# Design review: a nanobody against a Riflebacteria zinc-binding protein

The target was a zinc-binding protein from an unclassified Candidatus Riflebacteria organism, or possibly one domain of it.

Target sequence: MSDCCKNDGKGLIYVCAGGSNVGQLTVEAGKALDSAGDAVMGCLAGLGGHVPGMVASAASGVPVLVIDGCSIACGKKIVDHLGLQGYGYVDVTALGIKKEHNVNKTPAHQIDETVSACRKELARISKKSSNIPGSGCCS

Starting nanobody (VHH, 116 residues): QVQLQESGGGLVQAGGSLRLSCVASGRSISDDTMVWFRQAPGKERKFVAAIFYGDTDYAESVKGRFTISRDNAKNTVHLQMNSLKPEDTAVYYCHSIAIGRGEFYWGKGTQVTVSS

Here is the predicted structure of the unmutated complex.
Amino acid sequence: MSDCCKNDGKGLIYVCAGGSNVGQLTVEAGKALDSAGDAVMGCLAGLGGHVPGMVASAASGVPVLVIDGCSIACGKKIVDHLGLQGYGYVDVTALGIKKEHNVNKTPAHQIDETVSACRKELARISKKSSNIPGSGCCS
Amino acid sequence: QVQLQESGGGLVQAGGSLRLSCVASGRSISDDTMVWFRQAPGKERKFVAAIFYGDTDYAESVKGRFTISRDNAKNTVHLQMNSLKPEDTAVYYCHSIAIGRGEFYWGKGTQVTVSS
Repeated sequence: MSDCCKNDGKGLIYVCAGGSNVGQLTVEAGKALDSAGDAVMGCLAGLGGHVPGMVASAASGVPVLVIDGCSIACGKKIVDHLGLQGYGYVDVTALGIKKEHNVNKTPAHQIDETVSACRKELARISKKSSNIPGSGCCS
Repeated sequence: QVQLQESGGGLVQAGGSLRLSCVASGRSISDDTMVWFRQAPGKERKFVAAIFYGDTDYAESVKGRFTISRDNAKNTVHLQMNSLKPEDTAVYYCHSIAIGRGEFYWGKGTQVTVSS
């Protein structure tokens, strides 16, 4: 049973999970970062659907990282709609990874590149979160 | 632009009940996501409950014991807390999130103390 309130001051990761290789790379990177303890993977669809507990967690002041597969930027658009500012952002195609309509094409070296970019962004945004009251809020 | 004021905290025995209120002024909060957070001494703030229109969510530790509700005519959100435990001891904060406006507001908090 996953309890989204267990992130204990770690940042939240939202991944686009799109229907392409680069969309699925966001999922693989998010899973790797969560498993490694870098951040807690949240539910982007819940933000888009205005699920109140998930909106509350995203807007709680913890660091937020958004990973989009491509320049359509669905994840970014969802968090901008909530009014979040100062979140970290990675676009997989901006790393030089080409978009293809093959959800299974997530080779390990591309996952590693995406994770590396995400860690850099997480480090950057974690330095700026100290001024927000409270932490450990459910996403 | 929105001011949030919590009330209804206090000292209560374990197993008892309290009802918290959060009154908003400045504009209607009927379209906001309204949230209760709590913060125990020396700990980080933790999510308790949230409401958006008719949709509610709860932290696992309070499910079945706490109920969030809203009274839009009074611009107020409530937290009914039943079967209180010493672990519920914290300052409880009201938080409003105006989706689409980019506005986030915090109240000043109300102390809840549950004695064994």

The site comprised two largely helical stretches of the target, H50 to G61 and D80 to L84, and a loop at P133 to S135. Numbering is sequential along each chain and follows no antibody scheme. All structures and binding outcomes described here were computed, not measured.

At the start, the binder's CDR2 gathered around target P52, CDR1 met target P52, V55 and A56, and CDR3 extended from target H50 across to L84. Framework residues added contacts along the first stretch and the loop. Each mutant was made from, and compared with, the best design so far, called the reference.

## 1. F52S+D55F+I99T+F104Y

F52S+D55F+I99T+F104Y scored far below the starting design. Binder F52 and D55 had rested on target P52, I99 had spanned target H50, V55, H81 and L82, and F104 had covered target A59, G83 and L84. The mutant could not be placed reliably. Small polar side chains at binder 52 and 99 may have given up too much nonpolar contact.

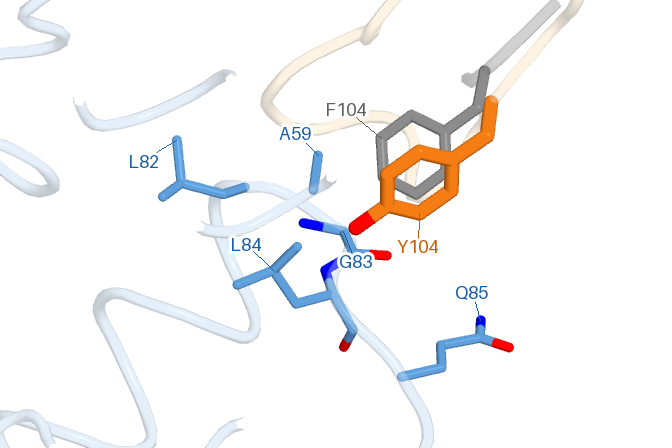
Binder edit F104Y near target A59, G83 and L84, with the old side chain in gray, the new one in orange and target residues in blue. These views use one predicted model apiece and draw its polar contacts as dashes; only those that persist from model to model count as bonds in the text.

## 2. A50W+F52R+A59Y+F104S

A50W+F52R+A59Y+F104S was computed to be strongly unfavorable, with no dependable binding geometry. Binder A50 and F52 had both lain against target P52, and F104 against the region of target G83, while binder A59 had no stable contact. Tryptophan may have been too large for a spot that alanine already reached.

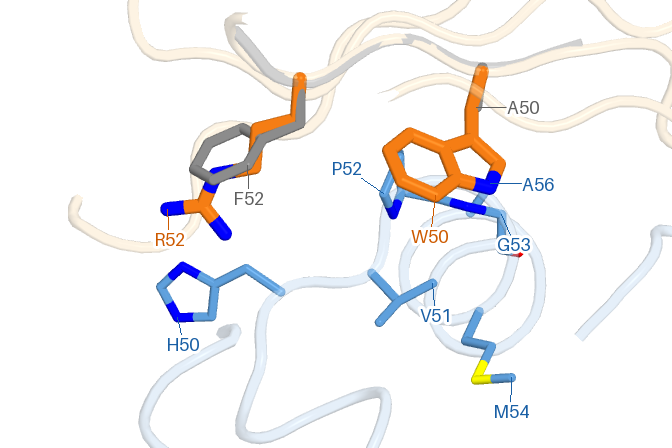
Binder edits A50W+F52R near target H50, P52 and G53, with the mutant overlaid on the reference pose.

## 3. D57W+G102D

D57W+G102D was predicted to impair binding severely. Binder D57 had hydrogen-bonded to the backbone of target G53, and binder G102 had grazed target L82 and G83. No convincing complex emerged. A carboxylate can accept a hydrogen bond from a backbone amide and an indole cannot, although the new charge in CDR3 could also have mattered.

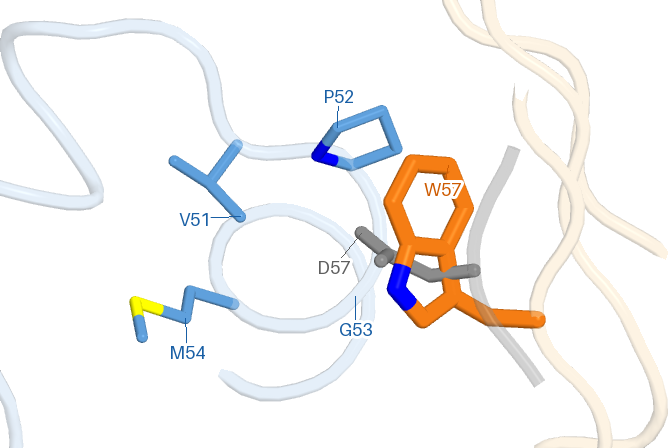
Binder edit D57W beside target V51 to M54.

## 4. A50L+D55E

With A50L+D55E, the design fell far below the reference. Both original CDR2 residues had touched target P52, and the mutant's placement was uncertain. Since both edits lengthened a side chain without changing its charge, crowding around the rigid proline was a plausible cause.

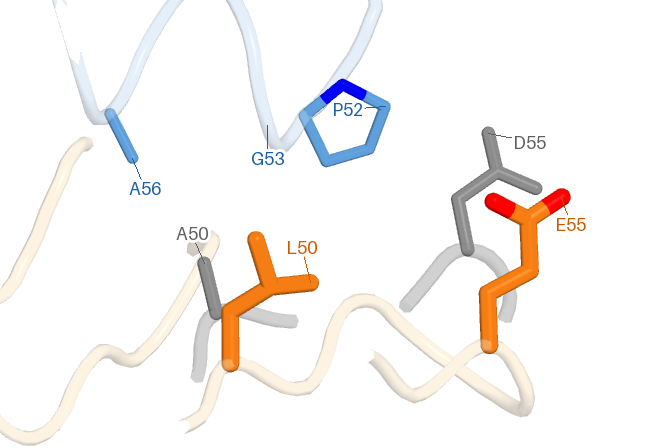
Binder edits A50L+D55E with target P52, G53 and A56.

## 5. V35L+F52L+D57G+G100K

V35L+F52L+D57G+G100K was computed to be unfavorable. Binder V35 had contacted target A56, and F52 target H50 and P52, while binder D57 and G100 had hydrogen-bonded to the backbones of target G53 and H81, respectively. Glycine removed the side chain that bonded to G53, but without a trustworthy model its share of the loss remained unknown.

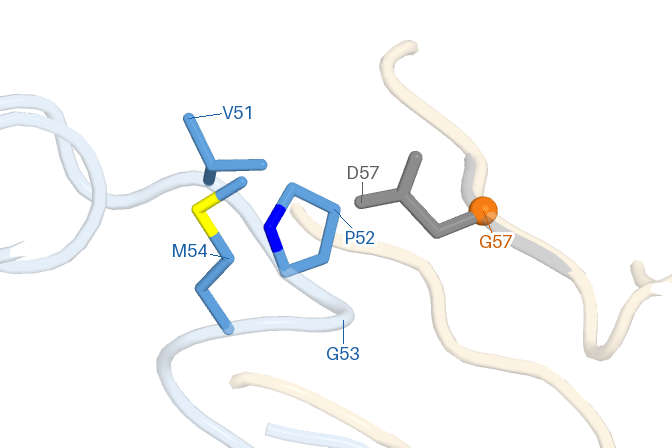
Binder edit D57G near target P52 and G53, with the mutant superimposed on the reference pose.

## 6. T33A+I51Y+F52E+D55N

The prediction for T33A+I51Y+F52E+D55N was a large loss of binding, with no well-defined pose. All four original residues had bordered target P52, binder I51 only faintly. Alanine shortened the side chain that also met target V55, and glutamate put a charge where an aromatic ring had covered target H50 and P52. Either could have loosened the fit.

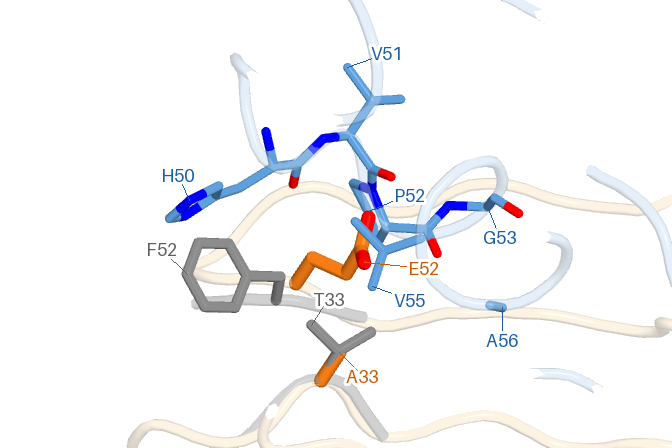
Binder edits F52E+T33A near target H50, P52 and V55, with the mutant laid over the reference pose.

## 7. T33I+F104G

T33I+F104G was predicted to improve binding and became the reference. In CDR1, I33 kept threonine's contacts with target P52 and V55 and added H50, as might be expected of a larger, nonpolar branched side chain. In CDR3, G104 gave up the phenylalanine's contacts.

The binder also shifted: its F37 gained target A56 and its I97 gained target L82, while its I99 lost target V55, H81 and L82. The benefit could have come from the isoleucine, from resettling once the ring was gone, or from both.

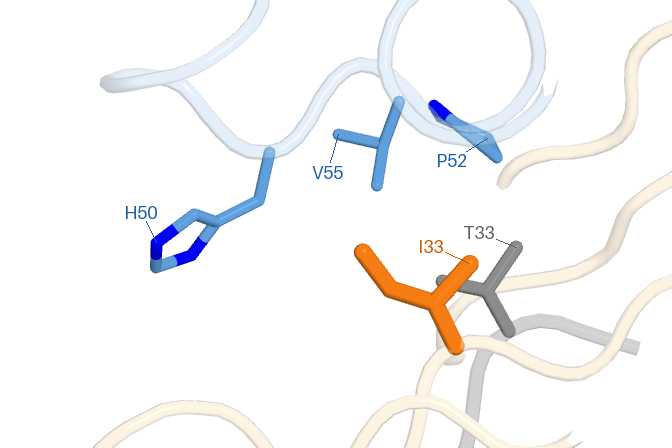
Binder edit T33I with target H50, P52 and V55.

## 8. I99H+R101Q

The CDR3 pair I99H+R101Q scored far below the new reference. Binder I99 had still leaned on target H50, whereas R101 had only brushed target H81. The mutant had no reliable pose. A polar imidazole may have been a poor substitute for isoleucine, though the lost positive charge could not be excluded.

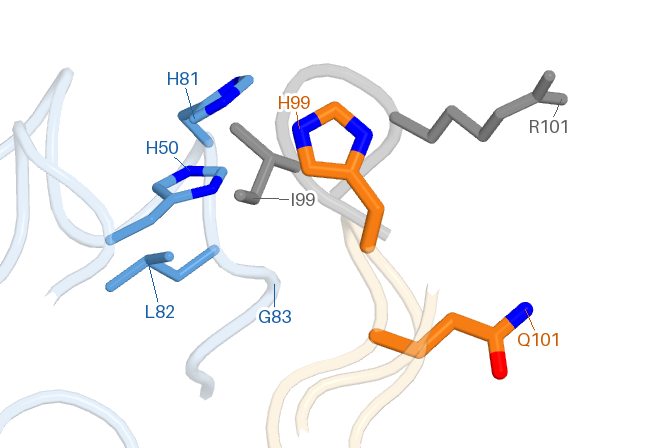
Binder edits I99H+R101Q near target H50, H81 and L82.

## 9. D57N+I99L

D57N+I99L was computed to be highly unfavorable. The edits altered the binder's hydrogen-bond partner for target G53 and a contact with target H50, leaving no credible complex. Asparagine kept aspartate's size without its charge, and leucine moved isoleucine's branch point, so at least one position appeared sensitive to fine chemical detail.

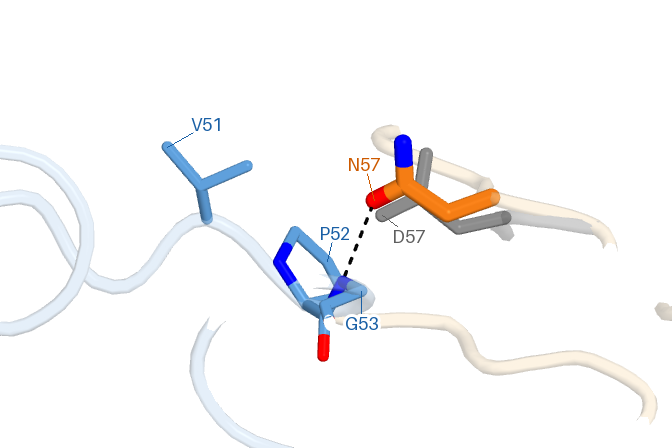
Binder edit D57N beside target V51, P52 and G53.

## 10. I33L+A50L+F52D+G102N

Predicted binding dropped sharply with I33L+A50L+F52D+G102N. Binder I33, A50 and F52 had surrounded target P52, and binder G102 had skimmed target D80 to G83. The new contacts could not be established. Added bulk at binder 50 and an acid at 52 echoed earlier losses, again in company with other edits.

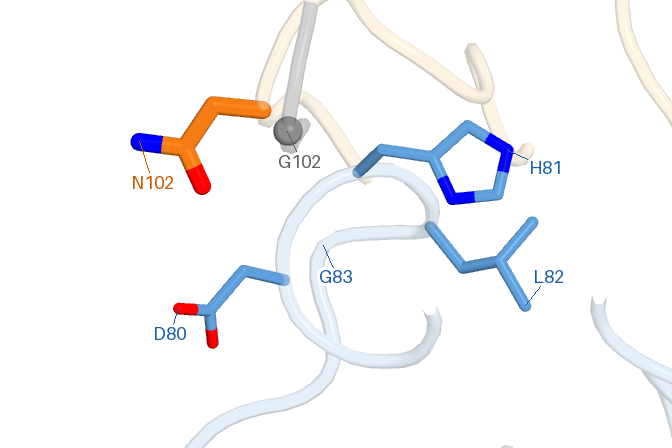
Binder edit G102N near target D80 to G83, with the mutant overlaid on the reference pose.

## 11. F52P+D57A

F52P+D57A scored far below the reference. It removed both the binder's aromatic contact with target H50 and P52 and its carboxylate at target G53, and no clear pose remained. CDR2 probably lost much of its grip, and the new proline may also have distorted its backbone.

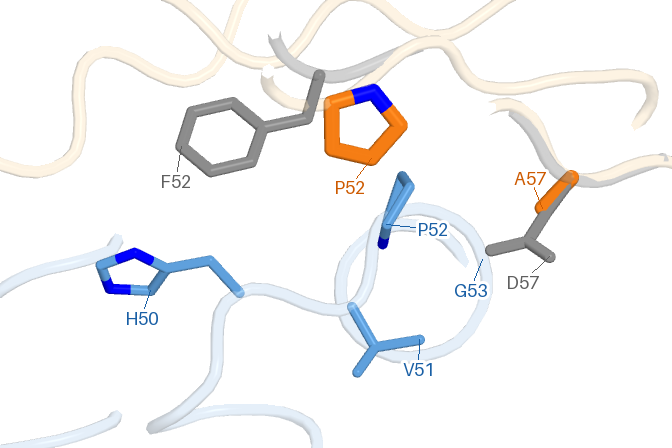
Binder edits D57A+F52P near target H50, P52 and G53, with the mutant superimposed on the reference pose.

## 12. I33T+D57G+I97L+I99F

I33T+D57G+I97L+I99F was predicted to impair binding greatly. It restored the starting threonine in CDR1, deleted the side chain bonded to target G53, and reshaped the CDR3 residues touching target V55, L82 and H50. With the mutant's position unresolved, any of these changes could have been responsible.

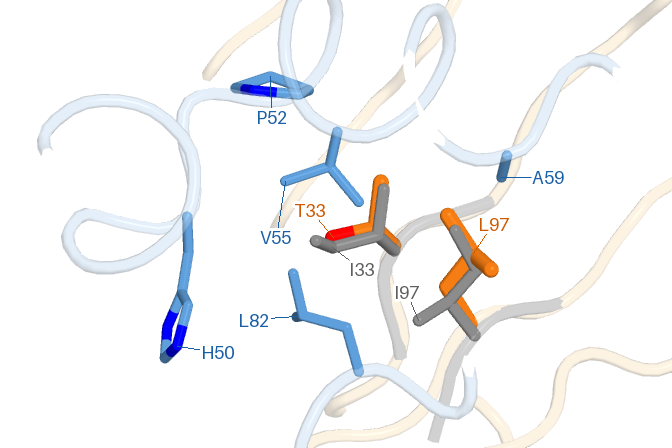
Binder edits I97L+I33T near target H50, P52, V55 and L82, with the mutant laid over the reference pose.

## 13. I51M+G104Q

I51M+G104Q was computed to be favorable, and both edits were carried forward. Binder Q104 formed a hydrogen bond to the backbone of target L82 and lay against G83, where glycine had made no lasting contact. Binder M51, like isoleucine, scarcely reached target P52, and binder I97 lost target V55. Glutamine's flexible arm and amide tip suit exposed backbone, making it the likelier contributor, but it was not tested alone.

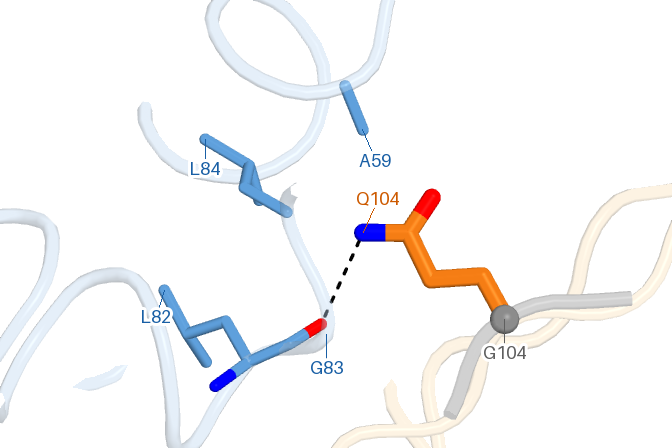
Binder edit G104Q with target A59, L82, G83 and L84.

## 14. F52Y+T56Y

F52Y+T56Y scored about level with the reference and was not adopted. Binder Y52 preserved the ring's contacts with target H50 and P52 and added a hydrogen bond to H50. Binder Y56 stayed at the fringe of target P52. Tyrosine thus seemed tolerated at both CDR2 positions, but the added bond brought no evident net gain.

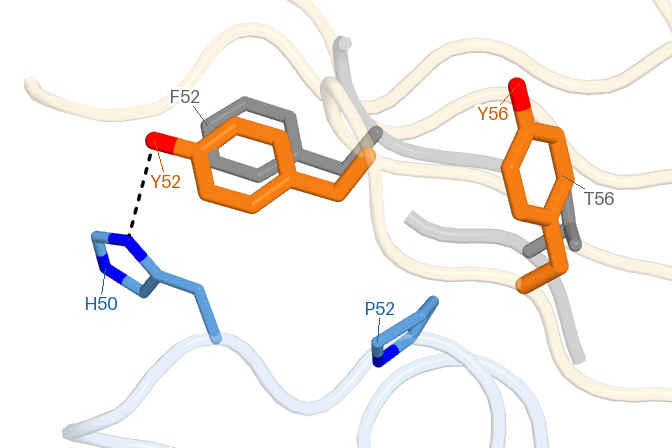
Binder edits F52Y+T56Y beside target H50 and P52.

## 15. F52Y+Y53R+T56Y+G100A

F52Y+Y53R+T56Y+G100A scored above the reference and replaced it. Binder Y52 now rested only on target H50, Y56 remained marginal, and neither R53 nor the tyrosine it replaced engaged the target steadily. Binder A100 lost glycine's backbone hydrogen bond to target H81. Elsewhere, binder I97 regained target V55 and binder I33 lost target P52.

Comparison with mutant 14 pointed to Y53R, G100A or both, at least alongside the tyrosines. The contacts did not explain the gain, though alanine might have stiffened CDR3.

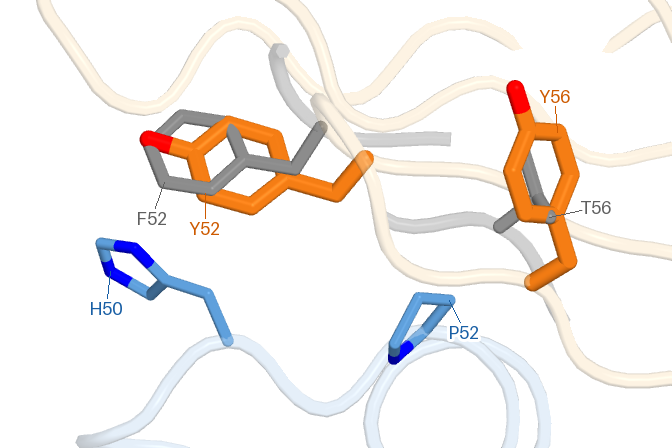
Binder edits F52Y+T56Y in this mutant, with target H50 and P52.

## 16. G102W+Q104Y

G102W+Q104Y was computed to be very unfavorable. Binder G102 had passed lightly over target D80 to G83, and Q104 had bonded to the backbone of target L82. The mutant could not be positioned with confidence. Two large rings may have crowded this helix end, and the glutamine amide was lost as well.

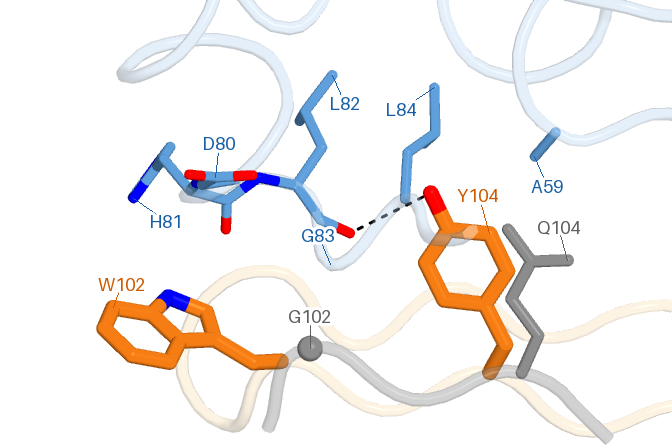
Binder edits Q104Y+G102W near target A59 and D80 to L84.

## 17. D55N+Y56I

D55N+Y56I left predicted binding essentially unchanged, so the reference stood. Binder N55 touched target P52 as aspartate had, I56 was as peripheral as tyrosine, and binder I97 lost target V55. The charge at binder 55 therefore seemed dispensable, suggesting that the loss in mutant 6 arose from its other edits.

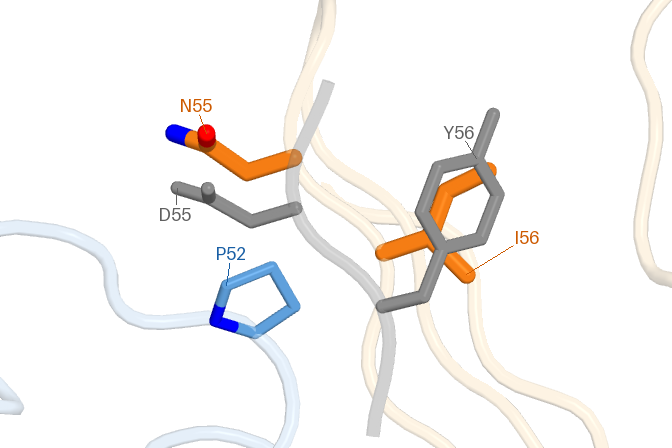
Binder edits D55N+Y56I beside target P52.

## The final design

The best design was mutant 15, carrying T33I+I51M+F52Y+Y53R+T56Y+G100A+F104Q relative to the start. It scored far above the starting nanobody, and its interface was modelled with confidence.

Final sequence: QVQLQESGGGLVQAGGSLRLSCVASGRSISDDIMVWFRQAPGKERKFVAAMYRGDYDYAESVKGRFTISRDNAKNTVHLQMNSLKPEDTAVYYCHSIAIARGEQYWGKGTQVTVSS

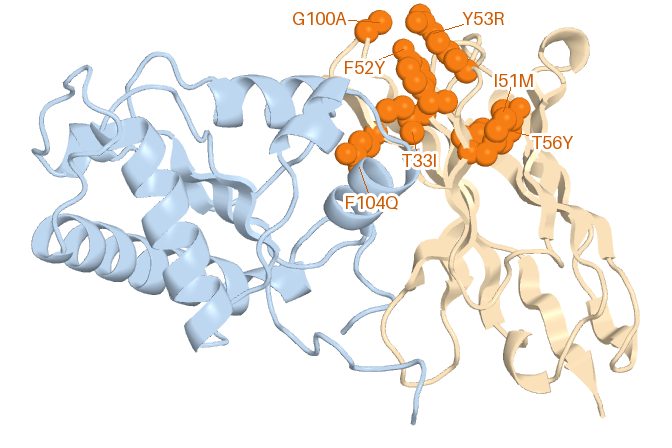
The whole final complex, with the target in pale blue, the binder in pale orange and side chains that differ from the start as orange spheres.

## What this target wants from a binder

The predictions favored closely fitted, mostly nonpolar contact around target H50, P52 and V55, flanked by hydrogen bonds to the target's backbone. On the binder, that meant isoleucine at 33, a small alanine at 50, phenylalanine or tyrosine at 52, and a short aspartate or asparagine at 55. In the final CDR3, I97 met target V55 and L82, and I99 met target H50 and H81. Binder V35, F37 and F47 covered the helix face around target A56.

The hydrogen bonds ran from binder D57 to target G53, binder Q104 to target L82, and framework R45 to target S60. Binder 56 lay at the margin and accepted varied side chains.

The predictions disfavored every mutant that replaced binder D57 or I99, even conservatively, enlarged binder A50 or G102, removed the aromatic ring at binder 52, or put tyrosine at 104. Those edits always came with others, so they are patterns to avoid rather than individually established causes.